Mutating a nanobody against a TfoX-like protein

The target was a TfoX-like protein from Camelimonas: MAWDPELERHIRAALDGLPWLGEKRMFGGLAWMVEGNMLCAAIKPGLMARVGKAAEAEMLALPGVGPMGAGARRMGGWVLAGEDAWRDGDVRQRLLSTAMAHVMALPPKQP

The starting nanobody, numbered sequentially along its chain, was: QVQLVESGGGLVQAGGSLKVSCAASGRRVQYLTIAWFRQAPGKEREFVSGISSDGITEYADSVKGRFTISRDNTKNTVSLQMDSLKPEDTAVYYCAALFLKLPSFSTSSTYPYWGQGTQVTVSS

Co-folded model of the target and the binder:
């Protein structure tokens, strides 16, 4: 598989019971969507999370969390948690809760 | 966005009871994990109790058997019934919320949504 199935299991457990969530294959991984806005994705390098520019610096300070993309392809407002980071329940839950708060404040997007 | 407003604080004699409530707006409490934290002067904020969207509850050891958390989906509130109150329970009580199912509710840094707090004062 292109992503770790244990990461997928953790994400599904944390997001269970939210009827407005969708799923989509994107970035060679599995993405979770809130009204057309991507929340996070399980990809081969780890957990990709849309935390927003305001929270980005705080999330980058967490152990094992780094920027998404490099140079001109840097994705502002996104972070990537490698295996050690997303296996840490406190880090994973903080990333997901921060991303959800950010994305829930965004206007809906057309698909 | 979720907005949280606490109410029901006040002054009560030791051994008395008080009920604090957390009213949510913007989203339904049935989709939220909601927790109560408290902070006494000069102390760090500490976990008191939480309730998940599927009704699972957690209590700090210091309040077990004395405090009861409940959710009212009709009123869109979560309440904390506080019995056998002690002076050590004196604090500002905050409700906090998030949209995740958590294995433990006790980590304050996980919560993006917070109320402004309500004062509970227990006199001896």
């Amino acid at each position: 598989m292109a992503w770790d199935p244990e990461l997928e299991r953790h994400i599904r457990a944390a997001l269970d019971g939210l009827p407005w969530l969708g799923e989509k294959r994107m970035f060679g991984g599995l993405a979770w969507m809130v009204e057309g806005n991507m929340l996070c994705a399980a990809i081969k390098p780890g957990l990709m999370a849309r935390v927003g520019k305001a929270a980005e610096a705080e999330m980058l300070a967490l152990p094992g969390v780094g920027p998404m993309g490099a140079g001109a392809r840097r994705m502002g407002g996104w972070v990537l948690a490698g295996e050690d980071a997303w296996r840490d329940g406190d880090v994973r839950q903080r990333l997901l809760s921060t991303a959800m708060a950010h994305v829930m404040a965004l206007p809906p997007k057309q698909p | 966005q979720v907005q949280l407003v606490e109410s029901g604080g006040g002054l009560v004699q030791a051994g008395g009871s008080l009920k604090v409530s957390c009213a949510a707006s913007g989203r339904r409490v049935q989709y939220l994990t909601i927790a109560w934290f408290r902070q006494a002067p000069g102390k760090e904020r500490e976990f008191v109790s939480g309730i998940s969207s599927d009704g699972i509850t957690e209590y700090a050891d210091s309040v077990k058997g004395r405090f009861t958390i409940s959710r009212d989906n009709t009123k869109n509130t979560v309440s904390l019934q506080m019995d056998s109150l002690k002076p050590e329970d004196t604090a500002v009580y905050y409700c906090a919320a998030l949209f995740l199912k958590l294995p433990s509710f006790s980590t304050s840094s996980t919560y993006p949504y917070w109320g402004q707090g309500t004062q509970v004062t227990v006199s001896s």

All structures and binding effects described here were computed, not measured.

1. The first round made Y31M, F99E and S109R in the starting nanobody, the initial template. Binder Tyr31 in CDR1 lay against target Pro19 and Trp20. In CDR3, Phe99 met target Leu18, Trp20, Met100 and Met104, and Ser109 grazed target Arg94. With these mutations, predicted affinity fell sharply, and the template was kept. No reliable pose emerged, plausibly because glutamate brought a charge to a hydrophobic patch.

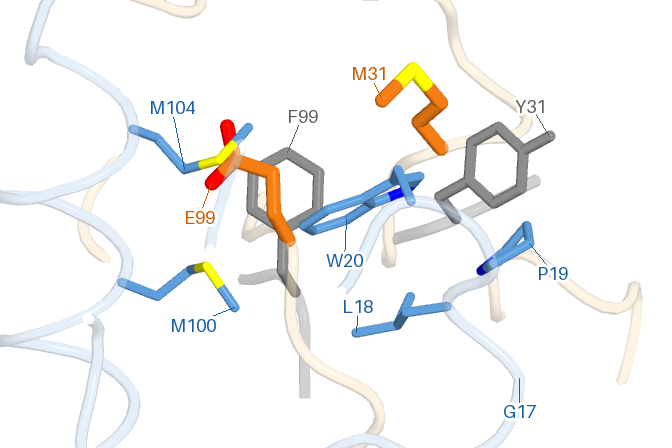
F99E and Y31M near target Leu18, Pro19, Trp20, Met100 and Met104, with old side chains gray, new ones orange and target residues blue. Only one of the repeated predictions is pictured each time, with dashes for its possible hydrogen bonds; the discussion ignores those that don't recur across predictions.

2. L102M, T110V and P112L changed CDR3. Binder Leu102 and Thr110 touched target Gln93, Thr110 had a backbone hydrogen bond to target Ser97, and Pro112 rested on target Ala101. Given these mutations, binding was expected to diminish, so they were dropped. The old contacts survived, while Val110 added target Arg94 and Leu112 added target Ser97, leaving the decline unexplained.

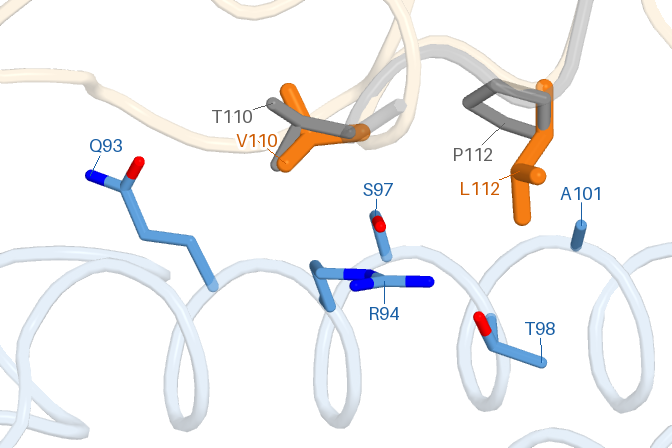
T110V and P112L near target Gln93, Arg94, Ser97 and Ala101.

3. L100Y and T110N replaced binder Leu100, which sat against target Ala14, Leu96 and Ser97, and Thr110, beside target Gln93 and Ser97. The predicted effect was strongly unfavorable, and the template stood. The binder could not be placed with confidence. Tyrosine may have been too bulky for leucine's seat against the target helices.

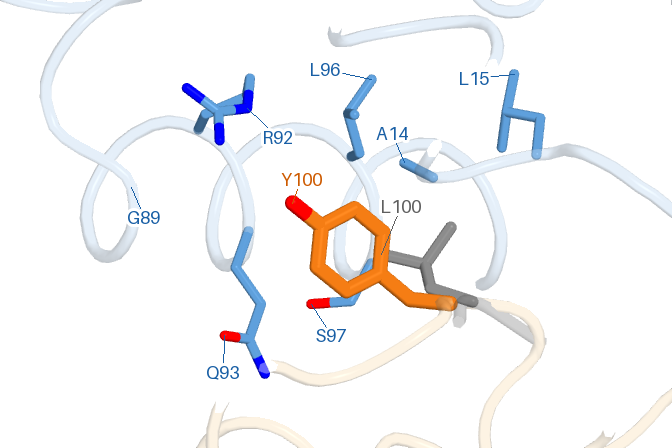
L100Y near target Ala14, Gln93, Leu96 and Ser97.

4. P112K and Y113M altered the two CDR3 residues lying on target Ala101. With this pair, the modelled association seemed to deteriorate, and neither was kept. Binder Lys112 reached target Ser97, Thr98 and Ala101, and Arg27 gained a salt bridge to target Glu35, but Met113 had no stable contact. Losing the tyrosine's packing may have outweighed the gains.

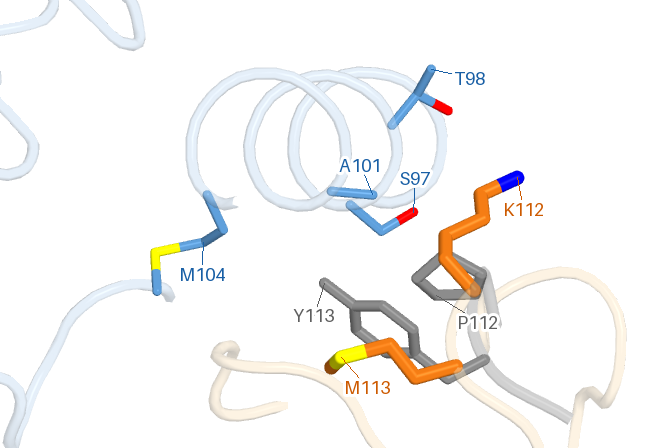
P112K and Y113M near target Ser97, Thr98 and Ala101.

5. L100W, K101H and T110S came next. Binder Leu100 and Thr110 lay on the target helices, while Lys101 formed a salt bridge with target Asp16 and a backbone-to-backbone hydrogen bond with target Ala14. Checked in silico, the set looked like a large downgrade and was discarded. It gave no dependable pose, again suggesting that a large ring fitted poorly at binder position 100.

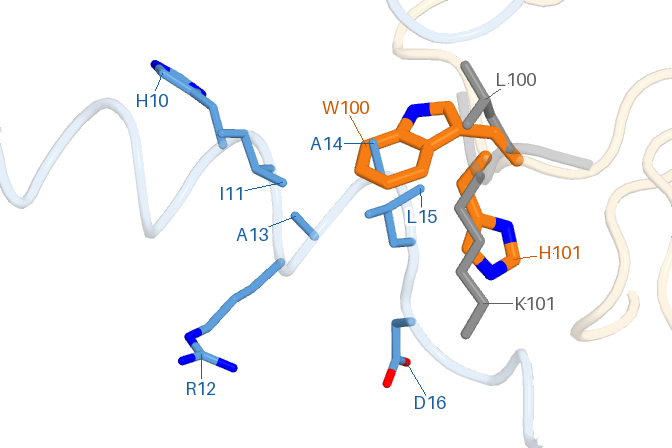
L100W and K101H, laid onto the template's pose, near target Ala14, Leu15 and Asp16.

6. Y31S, S109L and T110L removed the binder's ring from target Pro19 and Trp20, and its two small hydroxyl side chains near target Gln93, Arg94 and Ser97. With these mutations, computed affinity dropped steeply, leaving the template unchanged. No convincing complex formed. Lost aromatic packing was one possible cause, though the leucines could also have contributed.

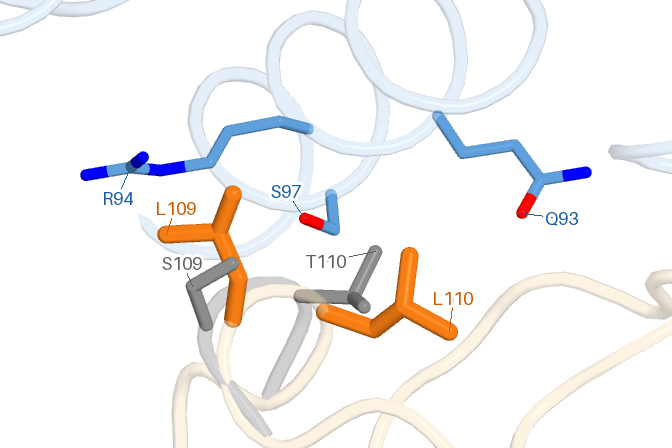
T110L and S109L, laid onto the template's pose, near target Gln93, Arg94 and Ser97.

7. L100T and P103Q changed binder Leu100, on target Ala14, Leu96 and Ser97, and Pro103, on target Gln93. Given these, expected binding was essentially unaltered, and the template stayed. Thr100 held target Ala14 and Leu96 and hydrogen-bonded to Gln93, while binder Gln103 only brushed the surface. A smaller residue thus seemed tolerable at position 100, its polar bond perhaps offsetting reduced packing.

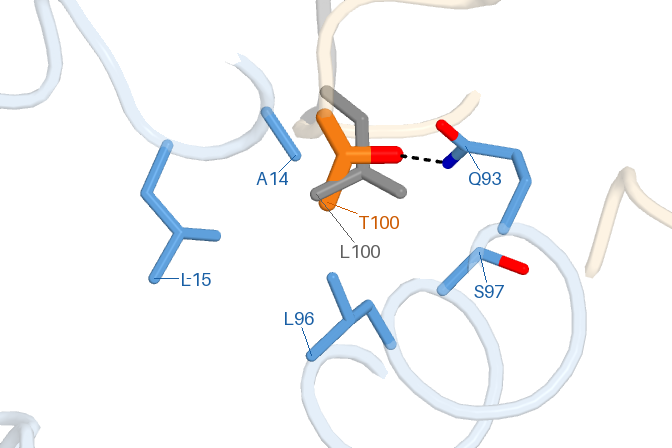
L100T near target Ala14, Gln93 and Leu96.

8. R27K, L98F and K101R spanned CDR1 and CDR3. Binder Arg27 leaned on target Met104, Leu98 skimmed target Ser97, and Lys101 bonded to target Ala14 and Asp16. The computed effect on binding was very unfavorable, and the set was rejected. Both positive charges were conserved, yet no trustworthy pose remained. Crowding by binder Phe98 was possible, but the contacts could not establish a cause.

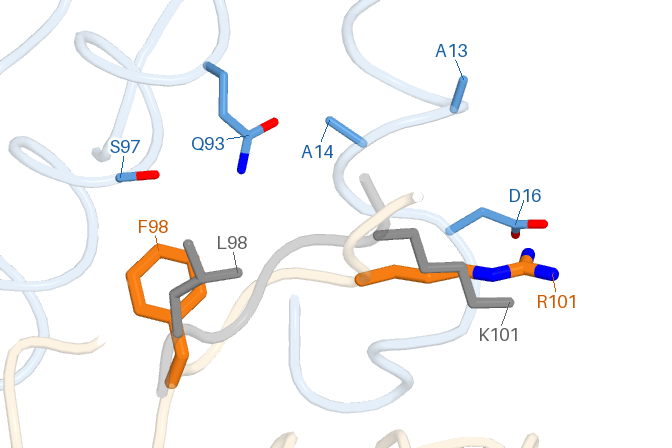
K101R and L98F near target Ala14, Asp16 and Ser97.

9. L100G and L102F removed the binder side chain on target Ala14, Leu96 and Ser97 and enlarged the one on target Gln93. With this pair, the modelled association seemed to improve, and the variant became the template. Phe102 covered target Ala14, Gln93 and Leu96, apparently taking over hydrophobic surface vacated at position 100. Binder Leu98 settled on target Ser97, and Ser104 gained a backbone hydrogen bond to target Gln93. Binder Lys101 traded its salt bridge for a hydrogen bond to the backbone of target Asp16, and Phe99 left target Leu18.

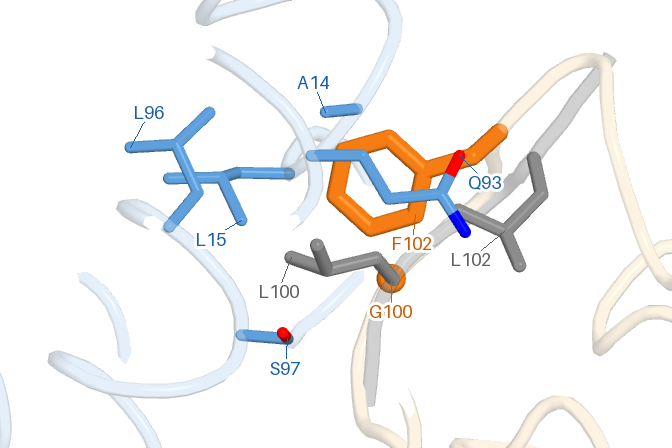
L100G and L102F near target Ala14, Gln93 and Leu96.

10. R28Y and V29A changed two CDR1 residues that had no lasting contact with the target. On computational checking, the pair looked like an upgrade and entered the template. Tyr28 lay against target Trp20 and Met104 and hydrogen-bonded to Glu35, a mixed surface suited to a ring with a polar tip. Binder Arg27 bonded to the backbone of target Met104, and Lys101 regained its salt bridge. Ala29 made no steady contact but may have helped position the loop.

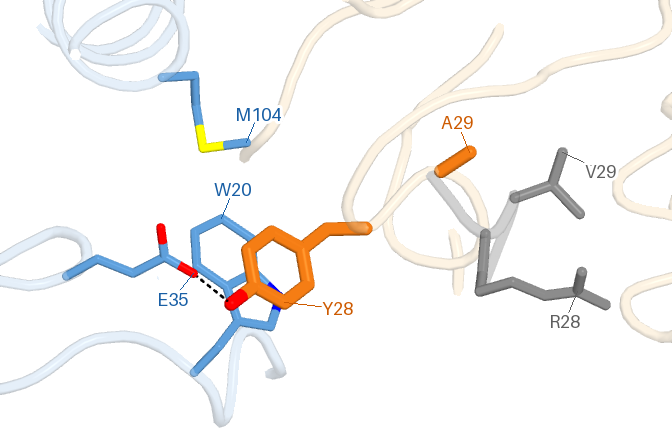
R28Y and V29A near target Trp20, Glu35 and Met104, with the old binder laid onto the new pose.

11. F99A and S104P replaced binder Phe99, on target Trp20, Met100 and Met104, and Ser104, with its backbone hydrogen bond to target Gln93. With these mutations, predicted affinity fell, so the template was retained. Ala99 reached only target Met104, and Pro104 had no stable partner. A methyl group probably covered too little of the hydrophobic patch, although the proline's effect was not separated.

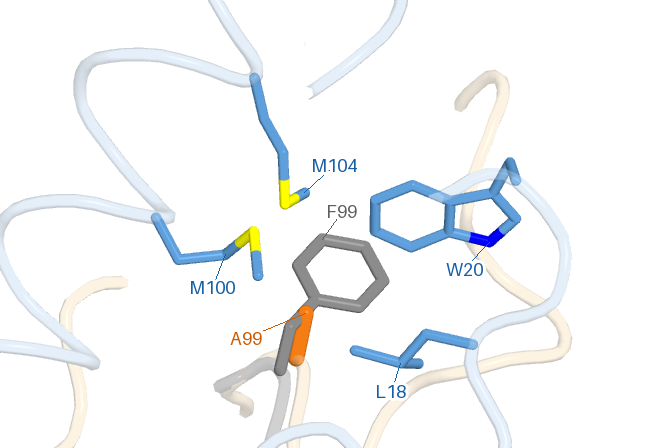
F99A near target Trp20, Met100 and Met104.

12. Y28F and Y31K altered binder Tyr28, on target Trp20, Glu35 and Met104, and Tyr31, on target Leu18, Pro19 and Trp20. Given both, weaker binding was expected, and neither was adopted. Phe28 kept target Trp20 and Met104 but lost Glu35. Lys31 touched target Trp20 and bonded to the Gly17 backbone, giving up Leu18 and Pro19. The missing hydroxyl, the missing ring or both may have been responsible.

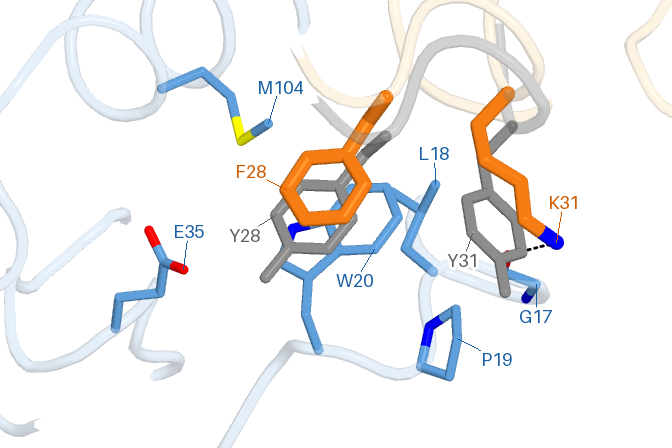
Y31K and Y28F near target Gly17, Pro19, Trp20 and Glu35.

13. S109G and Y113V shortened binder Ser109, now against target Arg94, and Tyr113, against target Ala101. The predicted effect was unfavorable for binding, and the template stood. Gly109 scarcely reached target Arg94, and Val113 lost steady contact. As in round 4, a residue without the ring seemed unable to hold target Ala101 from position 113.

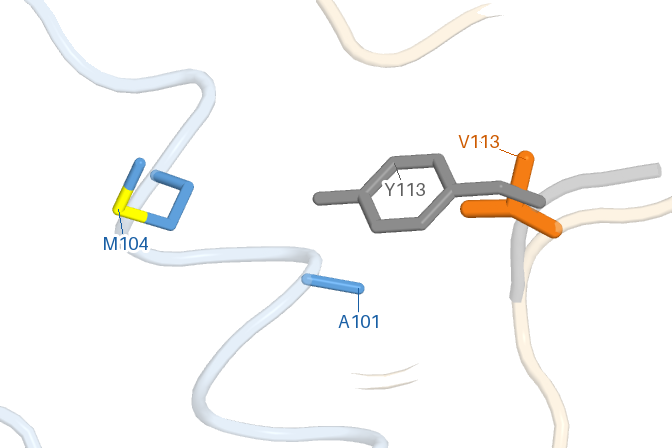
Y113V near target Ala101 and Met104.

14. Y28R and K101R replaced binder Tyr28, hydrogen-bonded to target Glu35, and Lys101, paired with target Asp16. With the two arginines, the modelled association seemed to hold, and the template was not replaced. Arg28 lay on target Trp20 and Met104 and formed a salt bridge with Glu35, while Arg101 kept only the backbone bond to target Ala14. The gain and loss may have cancelled. Arg28 had made no steady contact before round 10, hinting that Ala29 helped present it.

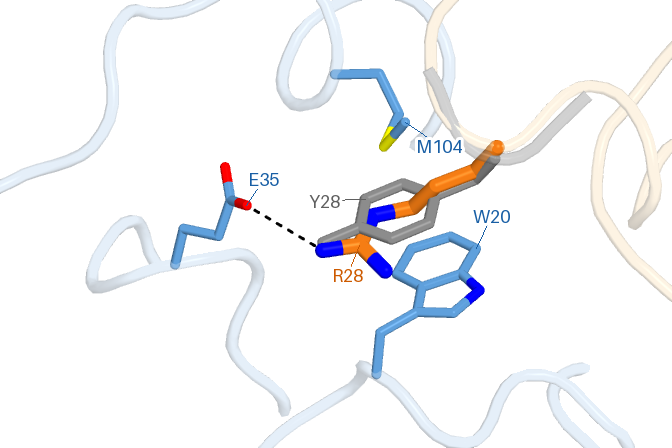
Y28R near target Trp20, Glu35 and Met104.

15. K101S and T110Y changed binder Lys101, on target Ala14 and Asp16, and Thr110, on target Gln93, Arg94 and Ser97. Checked in silico, the pair looked like a wash and was not carried forward. Both backbone hydrogen bonds survived. Ser101 lost the salt bridge, while Tyr110 gained packing and a hydrogen bond at target Asp90, possibly in compensation.

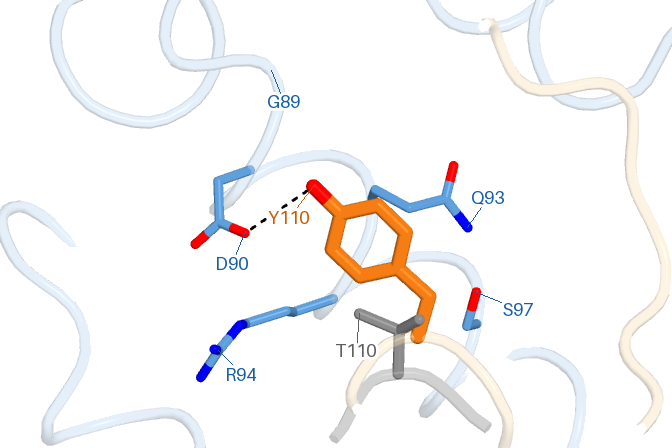
T110Y near target Asp90, Gln93, Arg94 and Ser97.

16. G100L, F105L and T110N all lay in CDR3. Binder Gly100 only grazed target Ala14 and Leu18, Phe105 had no steady partner, and Thr110 touched target Arg94 and bonded to Gln93 and Ser97. With these mutations, predicted affinity rose, giving a new template. Leu100 met target Ala14, Leu96, Ser97 and Met100, while binder Phe102 released target Leu96. Asn110 kept both hydrogen bonds, and Leu105 stayed out of steady contact. Refilling the hydrophobic site probably helped, though no mutation was tested alone. The tolerance of Asn110 here pointed toward Tyr100 as the problem in round 3.

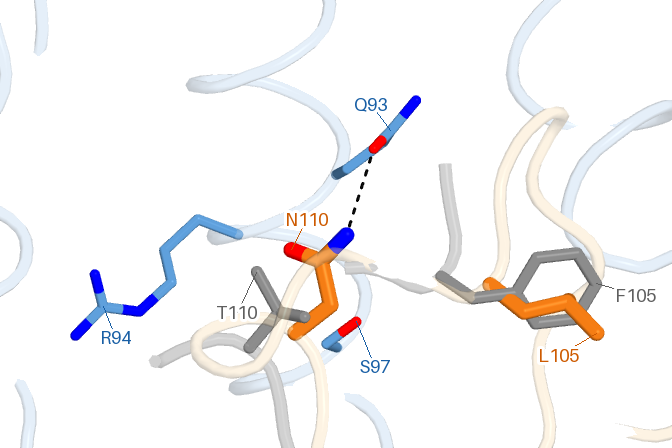
T110N and F105L with target Gln93, Arg94 and Ser97.

17. Y28Q and P112I replaced binder Tyr28, on target Trp20, Glu35 and Met104, and Pro112, on target Ala101. Given this pair, binding was expected to weaken, and the template remained. Gln28 hydrogen-bonded to target Trp20 and Glu35 and still touched Met104, and Ile112 added target Ser97, so the contacts offered no clear explanation. Losing tyrosine's flat face or proline's rigidity may have mattered.

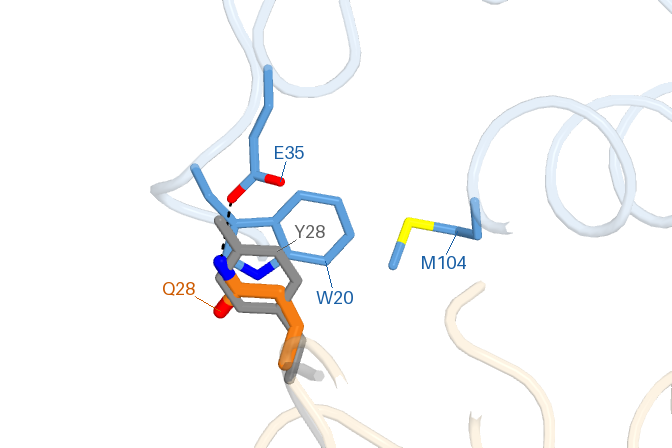
Y28Q near target Trp20, Glu35 and Met104.

18. R27F and Y28K changed two binder residues engaging target Glu35, Arg27 by a salt bridge and Tyr28 by a hydrogen bond. Arg27 also bonded to the backbone of target Met104. The computed effect was strongly unfavorable, and both mutations were dropped. Phe27 lay on target Trp20 and Met104, while Lys28 found no stable contact. Hydrophobic packing apparently could not replace the lost polar bonds.

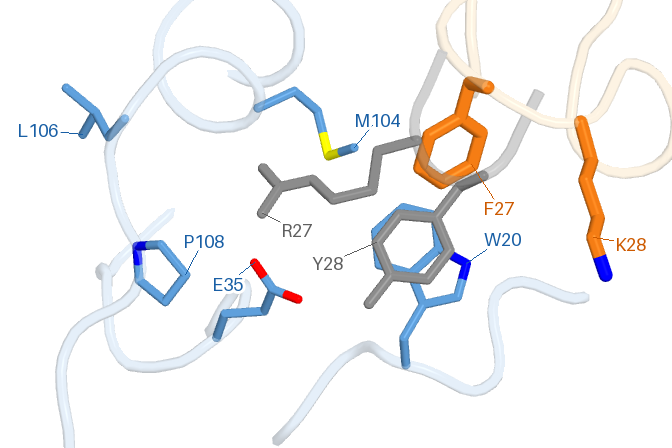
R27F and Y28K near target Trp20, Glu35 and Met104.

The best design was the template from round 16, predicted to bind far better than the start, with a confidently modelled interface. It carried R28Y, V29A, L102F, F105L and T110N: QVQLVESGGGLVQAGGSLKVSCAASGRYAQYLTIAWFRQAPGKEREFVSGISSDGITEYADSVKGRFTISRDNTKNTVSLQMDSLKPEDTAVYYCAALFLKFPSLSTSSNYPYWGQGTQVTVSS

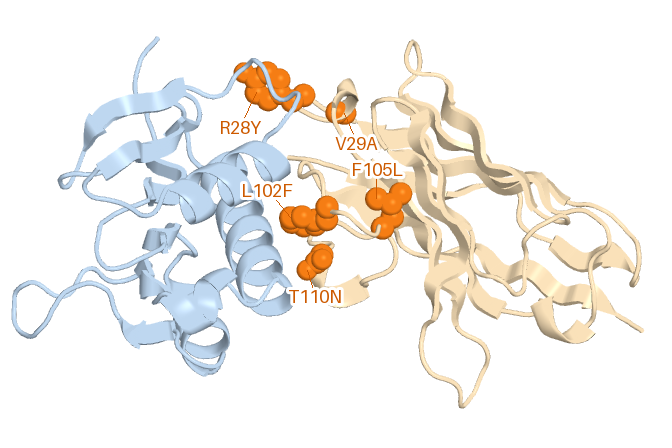
The final complex, with the target pale blue, the binder pale orange and side chains that differ from the start as orange spheres.

The predictions favored a hydrophobic CDR3 center, with Phe99 on target Trp20, Met100 and Met104, Leu100 on target Ala14 and Leu96, and Phe102 on target Ala14 and Gln93. In CDR1 they favored Tyr31 over target Pro19 and Trp20, Arg27 paired with target Glu35, and, beside Ala29, a residue 28 that both covered target Trp20 and bonded to Glu35, as tyrosine or arginine did. Binder positions 101 and 110 supplied backbone hydrogen bonds to target Ala14 and Ser97 and accepted several side chains, with lysine adding a salt bridge to target Asp16. Binder Pro112 and Tyr113 were best left on target Ala101. Although mutations were always tested in combination, the predictions argued against large rings at binder position 100, a charged or tiny residue at 99, losing the ring at 31 or 113, and giving up the polar bonds to target Glu35.